# Substitutions in a nanobody against the RimO N-terminal domain

The target was the MTTase N-terminal domain of the ribosomal protein uS12 methylthiotransferase RimO from Frankia alni.

Target sequence: RRVALVTLGCSRNEVDSEELAGRLAAQGWELVADAADADAVLVNTCGFVDAAKKDSIDALLAADDLRAGDGEPAGAGPRAVVAVGCLAERYGNELAASLPEADAVLGFDAYPSIGEHLDAVLG

Starting nanobody, numbered sequentially rather than by an antibody scheme: QLQLVESGGGLVQAGGSMRLSCAASGSSDFPYMGWHRQAPGKQRELVAAIIRTLPLYDDSVKGRFTISRDNTKNTVYLQMNSLKVEDTAVYYCARERRKHGRKYSYWGQGTQVTVSS

Here is the predicted structure of the unmutated complex.
């Protein structure tokens, strides 16, 4: 299964994204650069700067815009959009309730088993 | 056709309070509603937003400003307390939604808030 990792703009998030990428690869996921080619999009959100909060929301919504329609074949777009990172950790279930475009909002404690979480979202 | 009308701005002394309102005519189906501000010589910046029910704040206003919405009046409010001179700006309300993979943003005309020392 293929995953696109979208990283929002701070150096802490880039380090965390490298860790997530390594864990996903070790758990059998193929990392792809283009979200349109993925089965799942993982957005590493940022909440440290004010513009990054809105950018993180916009990235989740943009990923949902690429979503494959029901019954479309594999490769028609992602079927899951998942939020991780500082904004996801800070807001958790409140973000999930307010942003149904995200199929899951995962905190830092999900990182060791991120591939299992993505498998569960895809079903 | 969406039209956004801001009200409630004006002159206030530092430490005071003010409430801005942004009423919309037309569709109320917008997941994003927010307040931005632009001080003289600066870029427009996000002040507060509400994503359906989740408020997000610029750190400089957190604890002093409260965003809220009344869906029955199709109106978004910004309650501003403990105002500082640096809060002086033109405040704009905005609403955003996405259709067919594109983001559409709608803006009010702006209302001046001036905080005097």
């Amino acid at each position: 299964r293929r995953v696109a990792l979208v990283t929002l703009g701070c150096s802490r998030n880039e380090v965390d994204s490298e860790e997530l990428a390594g864990r996903l690869a070790a758990q059998g996921w193929e990392l792809v650069a283009d979200a349109a080619d993925a089965d799942a999009v993982l957005v590493n959100t940022c909440g440290f700067v004010d513009a990054a909060k809105k950018d993180s929301i916009d990235a989740l919504l943009a990923a949902d815009d690429l979503r494959a329609g029901d019954g479309e074949p594999a490769g028609a777009g992602p079927r899951a959009v998942v939020a991780v990172g500082c904004l996801a950790e800070r807001y958790g279930n409140e973000l999930a309730a307010s942003l149904p475009e995200a199929d899951a909002v995962l905190g830092f404690d999900a990182y060791p088993s991120i591939g299992e979480h993505l498998d569960a979202v895809l079903g | 056709q969406l039209q956004l009308v801001e009200s409630g701005g004006g002159l206030v002394q530092a430490g005071g309070s003010m409430r801005l309102s942004c009423a919309a005519s037309g569709s109320s189906d917008f997941p994003y509603m927010g307040w931005h501000r632009q001080a003289p010589g600066k870029q427009r910046e996000l002040v507060a937003a509400i994503i359906r029910t989740l408020p997000l704040y610029d750190d400089s206003v957190k604890g002093r400003f409260t965003i809220s919405r009344d869906n029955t009046k199709n109106t978004v409010y910004l309650q501003m307390n403990s105002l500082k001179v640096e809060d002086t700006a033109v405040y704009y309300c905005a609403r955003e939604r996405r259709k067919h993979g594109r983001k559409y943003s709608y803006w009010g005309q702006g209302t001046q808030v001036t905080v005097s020392s």

All structures and binding outcomes here were predicted by computer, not measured.

Mutant 1. K103Y replaced a CDR3 lysine that formed a salt bridge with target D58 and lay near target K54. What it produced was a large decline in predicted binding. No reliable complex emerged, perhaps because the salt bridge was gone.

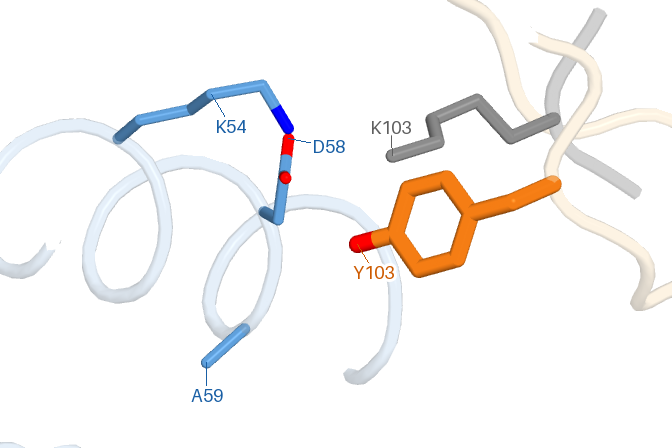
K103Y near target K54 and D58, with the old side chain in gray, the new one in orange and target residues in blue. Dashes in these pictures mark polar contacts in a single prediction; the description keeps to bonds found in a majority of the models.

Mutant 2. Y32Q, I51Q, T53Y and D58Y changed CDR1 and CDR2 residues that, respectively, rested on target K54, grazed I57 and L99, hydrogen-bonded to S98 and sat against the like-charged D50. Introducing them left predicted binding essentially intact. Q32 hydrogen-bonded to target K54 and D58, Q51 to the target S98 backbone, and the Y58 backbone to target D50. These gains may have offset the lost hydrogen bonds, including that of binder T53.

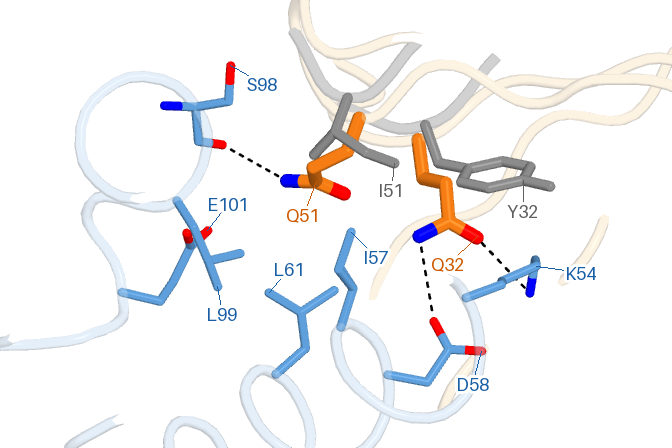
I51Q and Y32Q with target K54, I57, D58, S98 and L99.

Mutant 3. M33T, E96D, R98Y and G101H fell mostly in CDR3, where E96 paired with target K54 and R98 lay across target L61 and A62 to pair with D65. Binder M33 and G101 made little or no contact. When these entered the parent (the best design so far), predicted binding declined. Y98 kept the packing and hydrogen-bonded to target D58, while H101 reached target D65 and L66. Losing the salt bridges from binder R98 and D59 may have outweighed those additions.

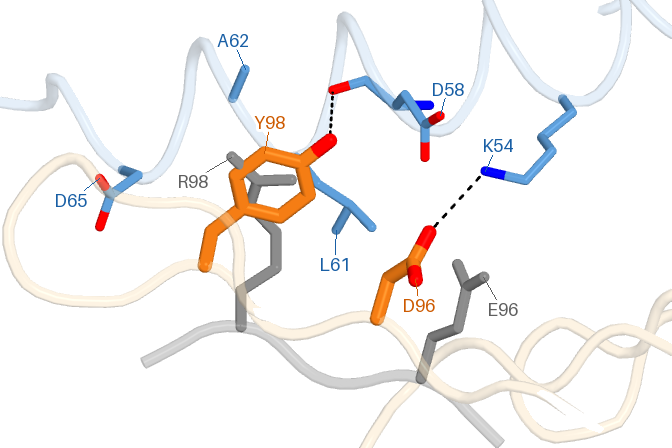
R98Y and E96D with target K54, D58, L61 and D65.

Mutant 4. I51F, E96Q, R102N and K103N altered two light contacts, at binder positions 51 and 102, and the partners of target K54 and D58. The result was a decline in predicted binding. F51 settled against target I57, L61 and L99, but Q96 offered target K54 a hydrogen bond in place of a salt bridge, and N103 scarcely reached target D58. The added hydrophobic contact apparently could not replace two charge pairs.

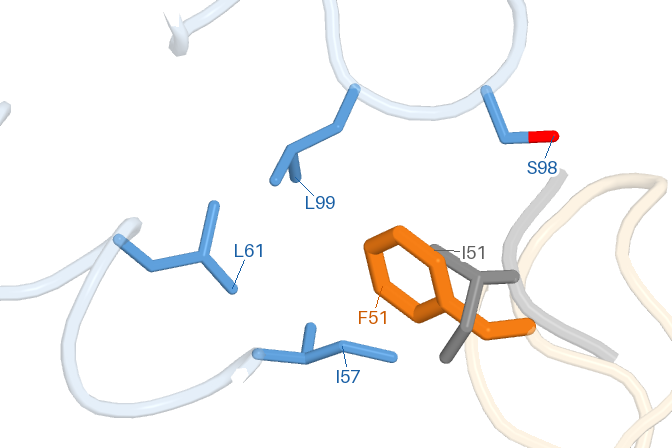
I51F with target I57, L61 and L99.

Mutant 5. T53G, L56I, E96S and G101H changed residues that met target S98, Y91, K54 and, faintly, D65. Introducing them sharply lowered predicted binding. The nanobody could not be placed with confidence. Removal of the T53 hydroxyl or the E96 charge was a plausible cause, though neither was isolated.

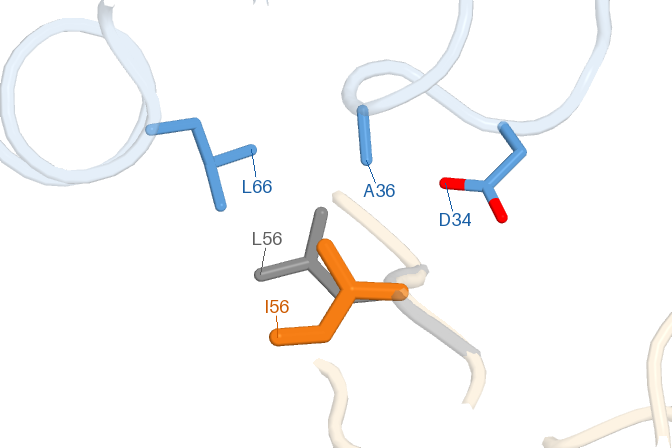
L56I with target D34, A36 and L66, the old binder overlaid on the new pose.

Mutant 6. Y32W, I51M, R52Q and L56M included the CDR2 arginine that paired with target E101, rested on P100 and hydrogen-bonded to the S98 backbone. The other three lay by target K54, I57 and Y91. When they were introduced, predicted binding fell steeply. No dependable structure was available to explain this, but the loss of binder R52's several contacts was a likely contributor.

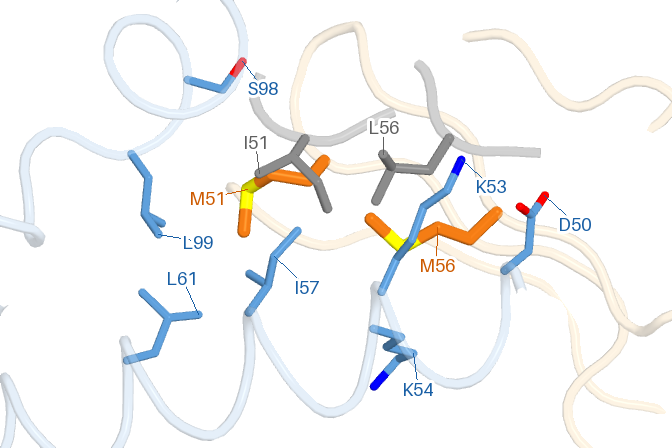
L56M and I51M with target K53, I57, L61 and L99.

Mutant 7. E96D alone shortened the acid that paired with target K54 near the like-charged target D58. What followed was no real shift in predicted binding. D96 kept both the salt bridge and the acidic neighbor, suggesting that either side-chain length could serve.

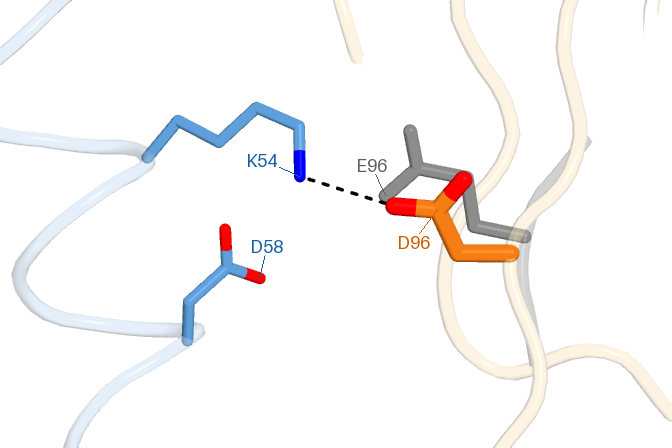
E96D with target K54 and D58.

Mutant 8. E96D, H100K and K103Y changed the partners of target K54 and D58, along with a histidine that had no stable contact. Introducing the three greatly lowered predicted binding and left the binding mode uncertain. Since E96D was tolerated alone and K103Y was not, the tyrosine was the likeliest cause in this loop sequence.

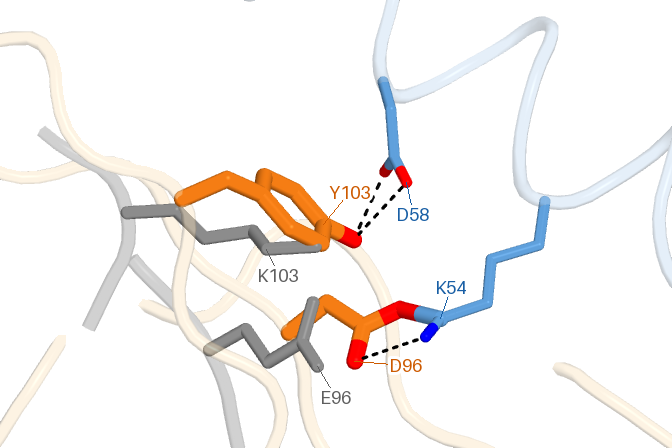
E96D and K103Y with target K54 and D58.

Mutant 9. R52W replaced the arginine that engaged target S98, P100 and E101. When it entered the parent, predicted binding dropped sharply, with no trustworthy placement on the target. Tryptophan is bulky and uncharged, so it probably could not reproduce arginine's reach to both a carboxylate and the loop backbone.

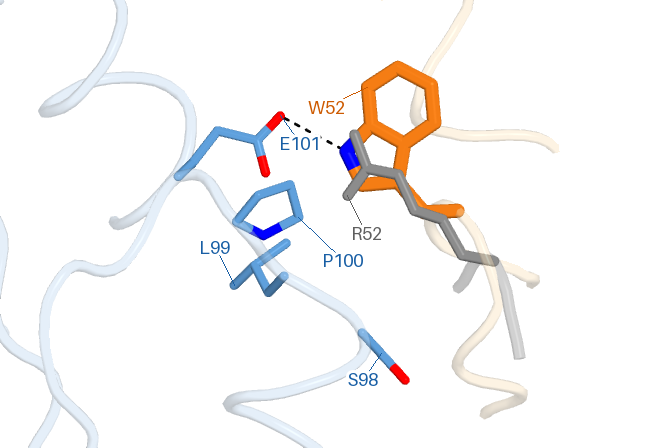
R52W with target S98, P100 and E101.

Mutant 10. L56M, E96D and K99E changed a CDR2 leucine resting on target Y91, the partner of target K54 and a lysine without lasting contact. They gave no appreciable shift in predicted binding. The longer, flexible M56 reached target K53 and L87 as well as Y91. Binder Y57 and D59 lost their polar contacts with target K53, possibly cancelling that gain.

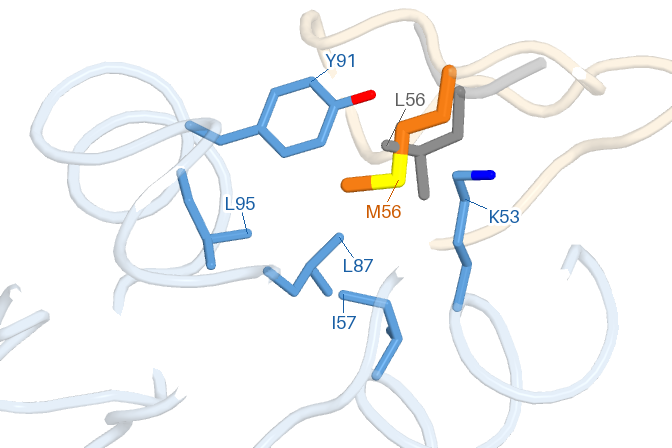
L56M with target K53, L87 and Y91.

Mutant 11. L54M, E96A and G101H altered the CDR2 leucine nestled against target Y91, E94 and L95, the acid facing target K54 and the glycine near target D65. Introducing them lowered predicted binding severely. The complex was too uncertain to interpret, though alanine's inability to form a salt bridge offered one explanation.

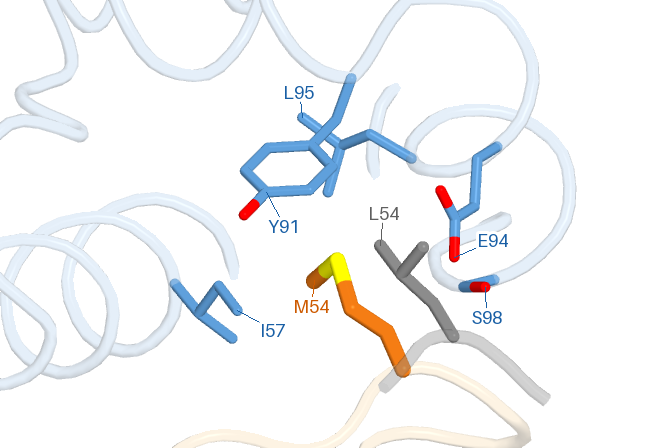
L54M with target Y91, E94 and L95.

Mutant 12. I51H, R52Y and R98Q replaced an isoleucine skimming target I57 and the arginines paired with target E101 and D65. When they were introduced, predicted binding declined steeply, and no convincing complex formed. Removing two positive partners of target acids probably contributed.

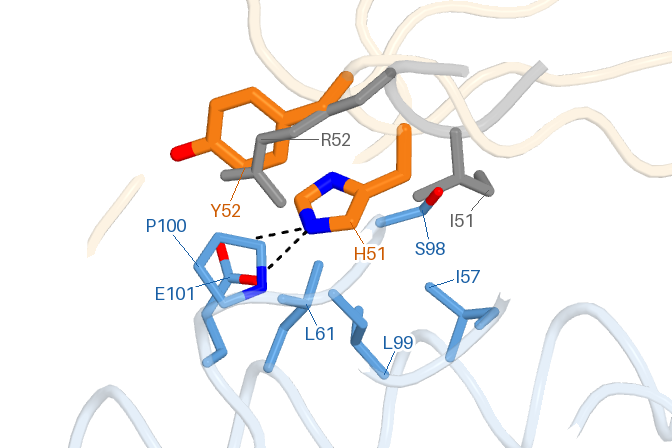
R52Y and I51H with target I57, S98, P100 and E101.

Mutant 13. T53L, L54V and R98W changed the hydrogen-bond partner of target S98, the leucine against target Y91 and L95, and the arginine paired with target D65. The outcome was weaker predicted binding. The nanobody shifted, bringing V54 onto target K53 and I57. L53 and W98 still packed but lacked their predecessors' polar bonds, suggesting that hydrophobic contact alone was insufficient here.

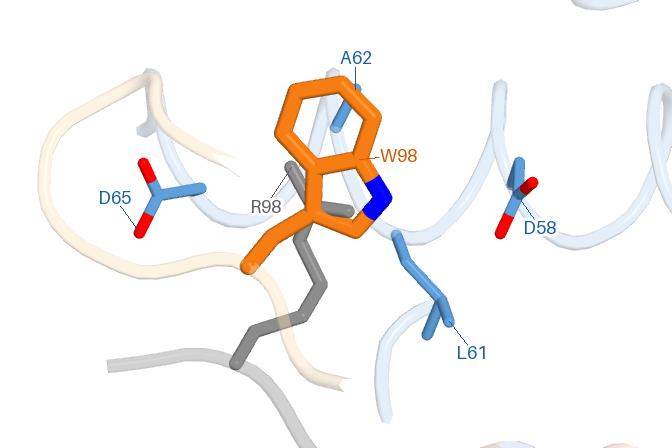
R98W with target L61, A62 and D65.

Mutant 14. E96W put a large aromatic residue in place of the acid paired with target K54. Introducing it cut predicted binding heavily and left no reliable arrangement. Bulk may have mattered, but every neutral residue tried here (Q, S, A and W) appeared in a poorer mutant, which pointed to the missing charge.

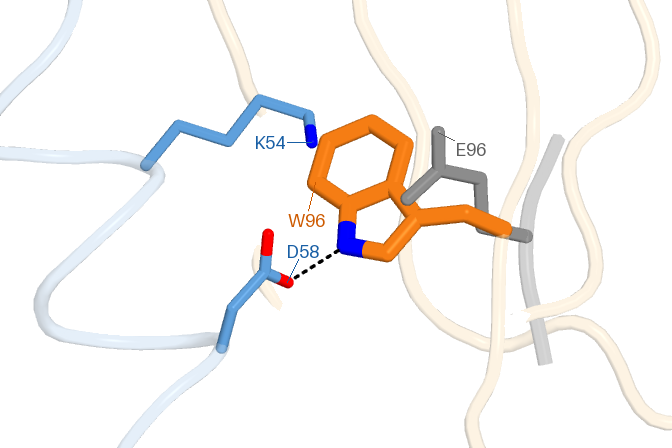
E96W with target K54 and D58.

Mutant 15. E96D, R97K, R98K and K103Y changed the CDR3 partners of target K54, D65 and D58, plus R97, which had no stable contact. When these entered the parent, predicted binding improved, and all four were carried forward. D96 kept its salt bridge and touched target L61, while K98 only brushed target D64 and D65. Y103 lay against target L61, D65 and E101, hydrogen-bonding to the last two. Given mutants 1 and 8, the new lysines may have let the loop accommodate tyrosine, but no single substitution could be credited.

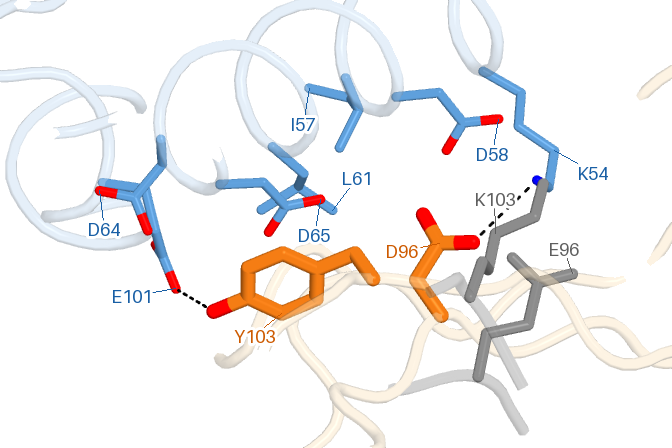
K103Y and E96D with target K54, D58, L61, D65 and E101.

Mutant 16. L56M, H100K and R102G replaced the leucine on target Y91, a histidine without steady contact and an arginine now resting on target D65. They yielded a slight improvement in predicted binding, and this mutant became the parent. M56 again added target K53 and L87, the G102 backbone hydrogen-bonded to target D65, and binder K98 gained a salt bridge to target D64. Y103 lost its backbone bond to target D65. Broader CDR2 packing, a resettled CDR3 or both could have supplied the small gain.

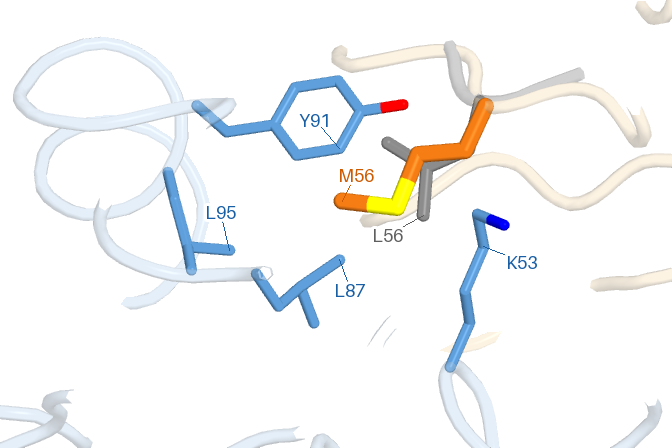
L56M with target K53, L87, Y91 and L95.

Mutant 17. L54H, K98A, K99R and G101R altered the leucine on target Y91, E94 and L95, the lysine paired with target D64, and two residues by target D65, which K99 grazed and G101 bound through its backbone. Introducing them greatly lowered predicted binding. No confident model resulted, so a polar ring on a largely hydrophobic patch, a lost salt bridge and a less flexible loop all remained possible causes.

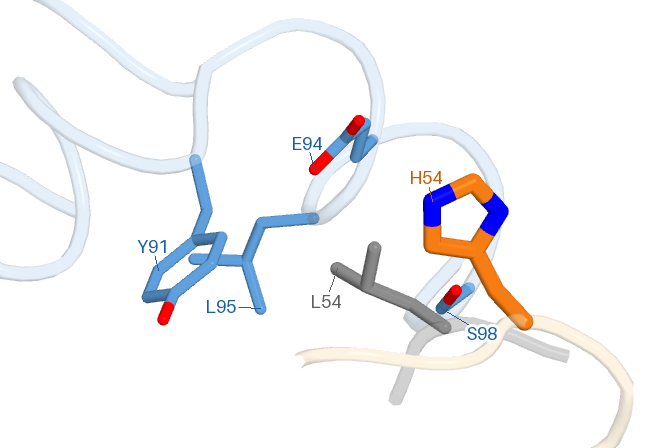
L54H with target Y91, E94 and L95.

Mutant 18. Y103R replaced a tyrosine that, in this parent, rested on target D58. When it was introduced, predicted binding fell sharply. R103 touched target L61 and paired with D65. Binder K98 switched its salt bridge from target D64 to D65, and binder G101 lost its backbone bond there. The added charge appeared to disrupt an existing network.

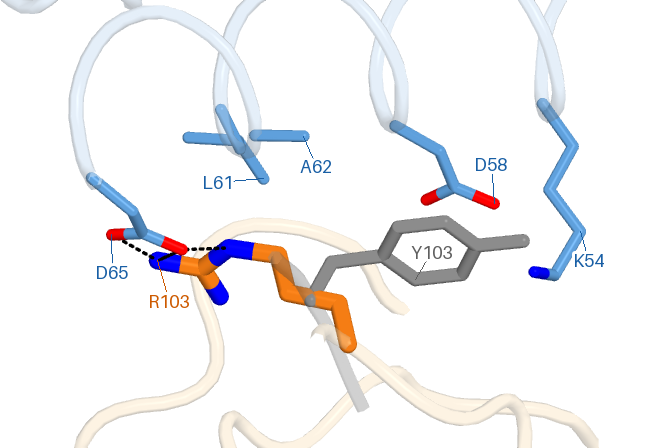
Y103R with target D58, L61 and D65.

Mutant 19. Y104E changed a CDR3 tyrosine with no stable target contact. What it brought was a slight improvement in predicted binding, and it was kept. E104 made no steady contact either, so the interface did not explain the gain.

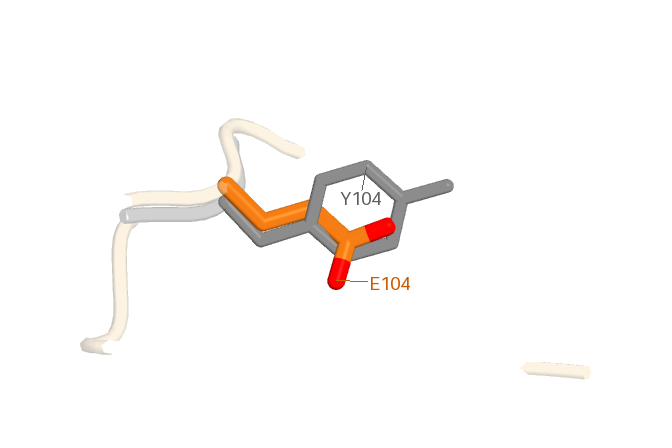
Y104E, with no target residue close enough to draw.

Mutant 19 was the best design overall, with predicted binding far better than that of the starting nanobody and a confidently modelled interface. It carried L56M, E96D, R97K, R98K, H100K, R102G, K103Y and Y104E.

Final sequence: QLQLVESGGGLVQAGGSMRLSCAASGSSDFPYMGWHRQAPGKQRELVAAIIRTLPMYDDSVKGRFTISRDNTKNTVYLQMNSLKVEDTAVYYCARDKKKKGGYESYWGQGTQVTVSS

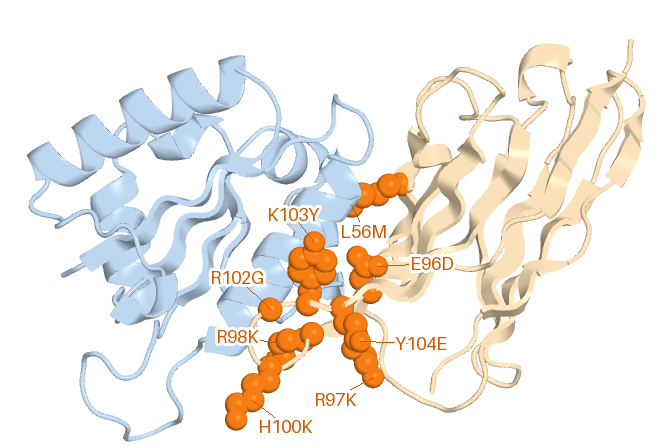
The final complex, with the target in pale blue, the binder in pale orange and side chains that differ from the start as orange spheres.

In CDR2, the predictions favored arginine at binder position 52 for target E101 and the S98 backbone, with T53 supplying a further hydrogen bond. They also favored aliphatic side chains around target Y91: leucine at 54, although it was never changed alone, and leucine or methionine at 56. Binder P31, Y32 and I51 extended the packing over target I57, L61 and L99.

In CDR3, the predictions favored an acid of either length at 96 for target K54, a positive residue at 98 for target D64 or D65, and glycine at 101, whose backbone reached target D65. Position 103 depended on its neighbors: lysine suited the starting loop, whereas tyrosine was favored only alongside D96, K97 and K98. The changes to avoid, on these predictions, were replacing R52, neutralizing 96 or 98, trading salt bridges for hydrophobic bulk, and placing arginine at 103 in the remodelled loop.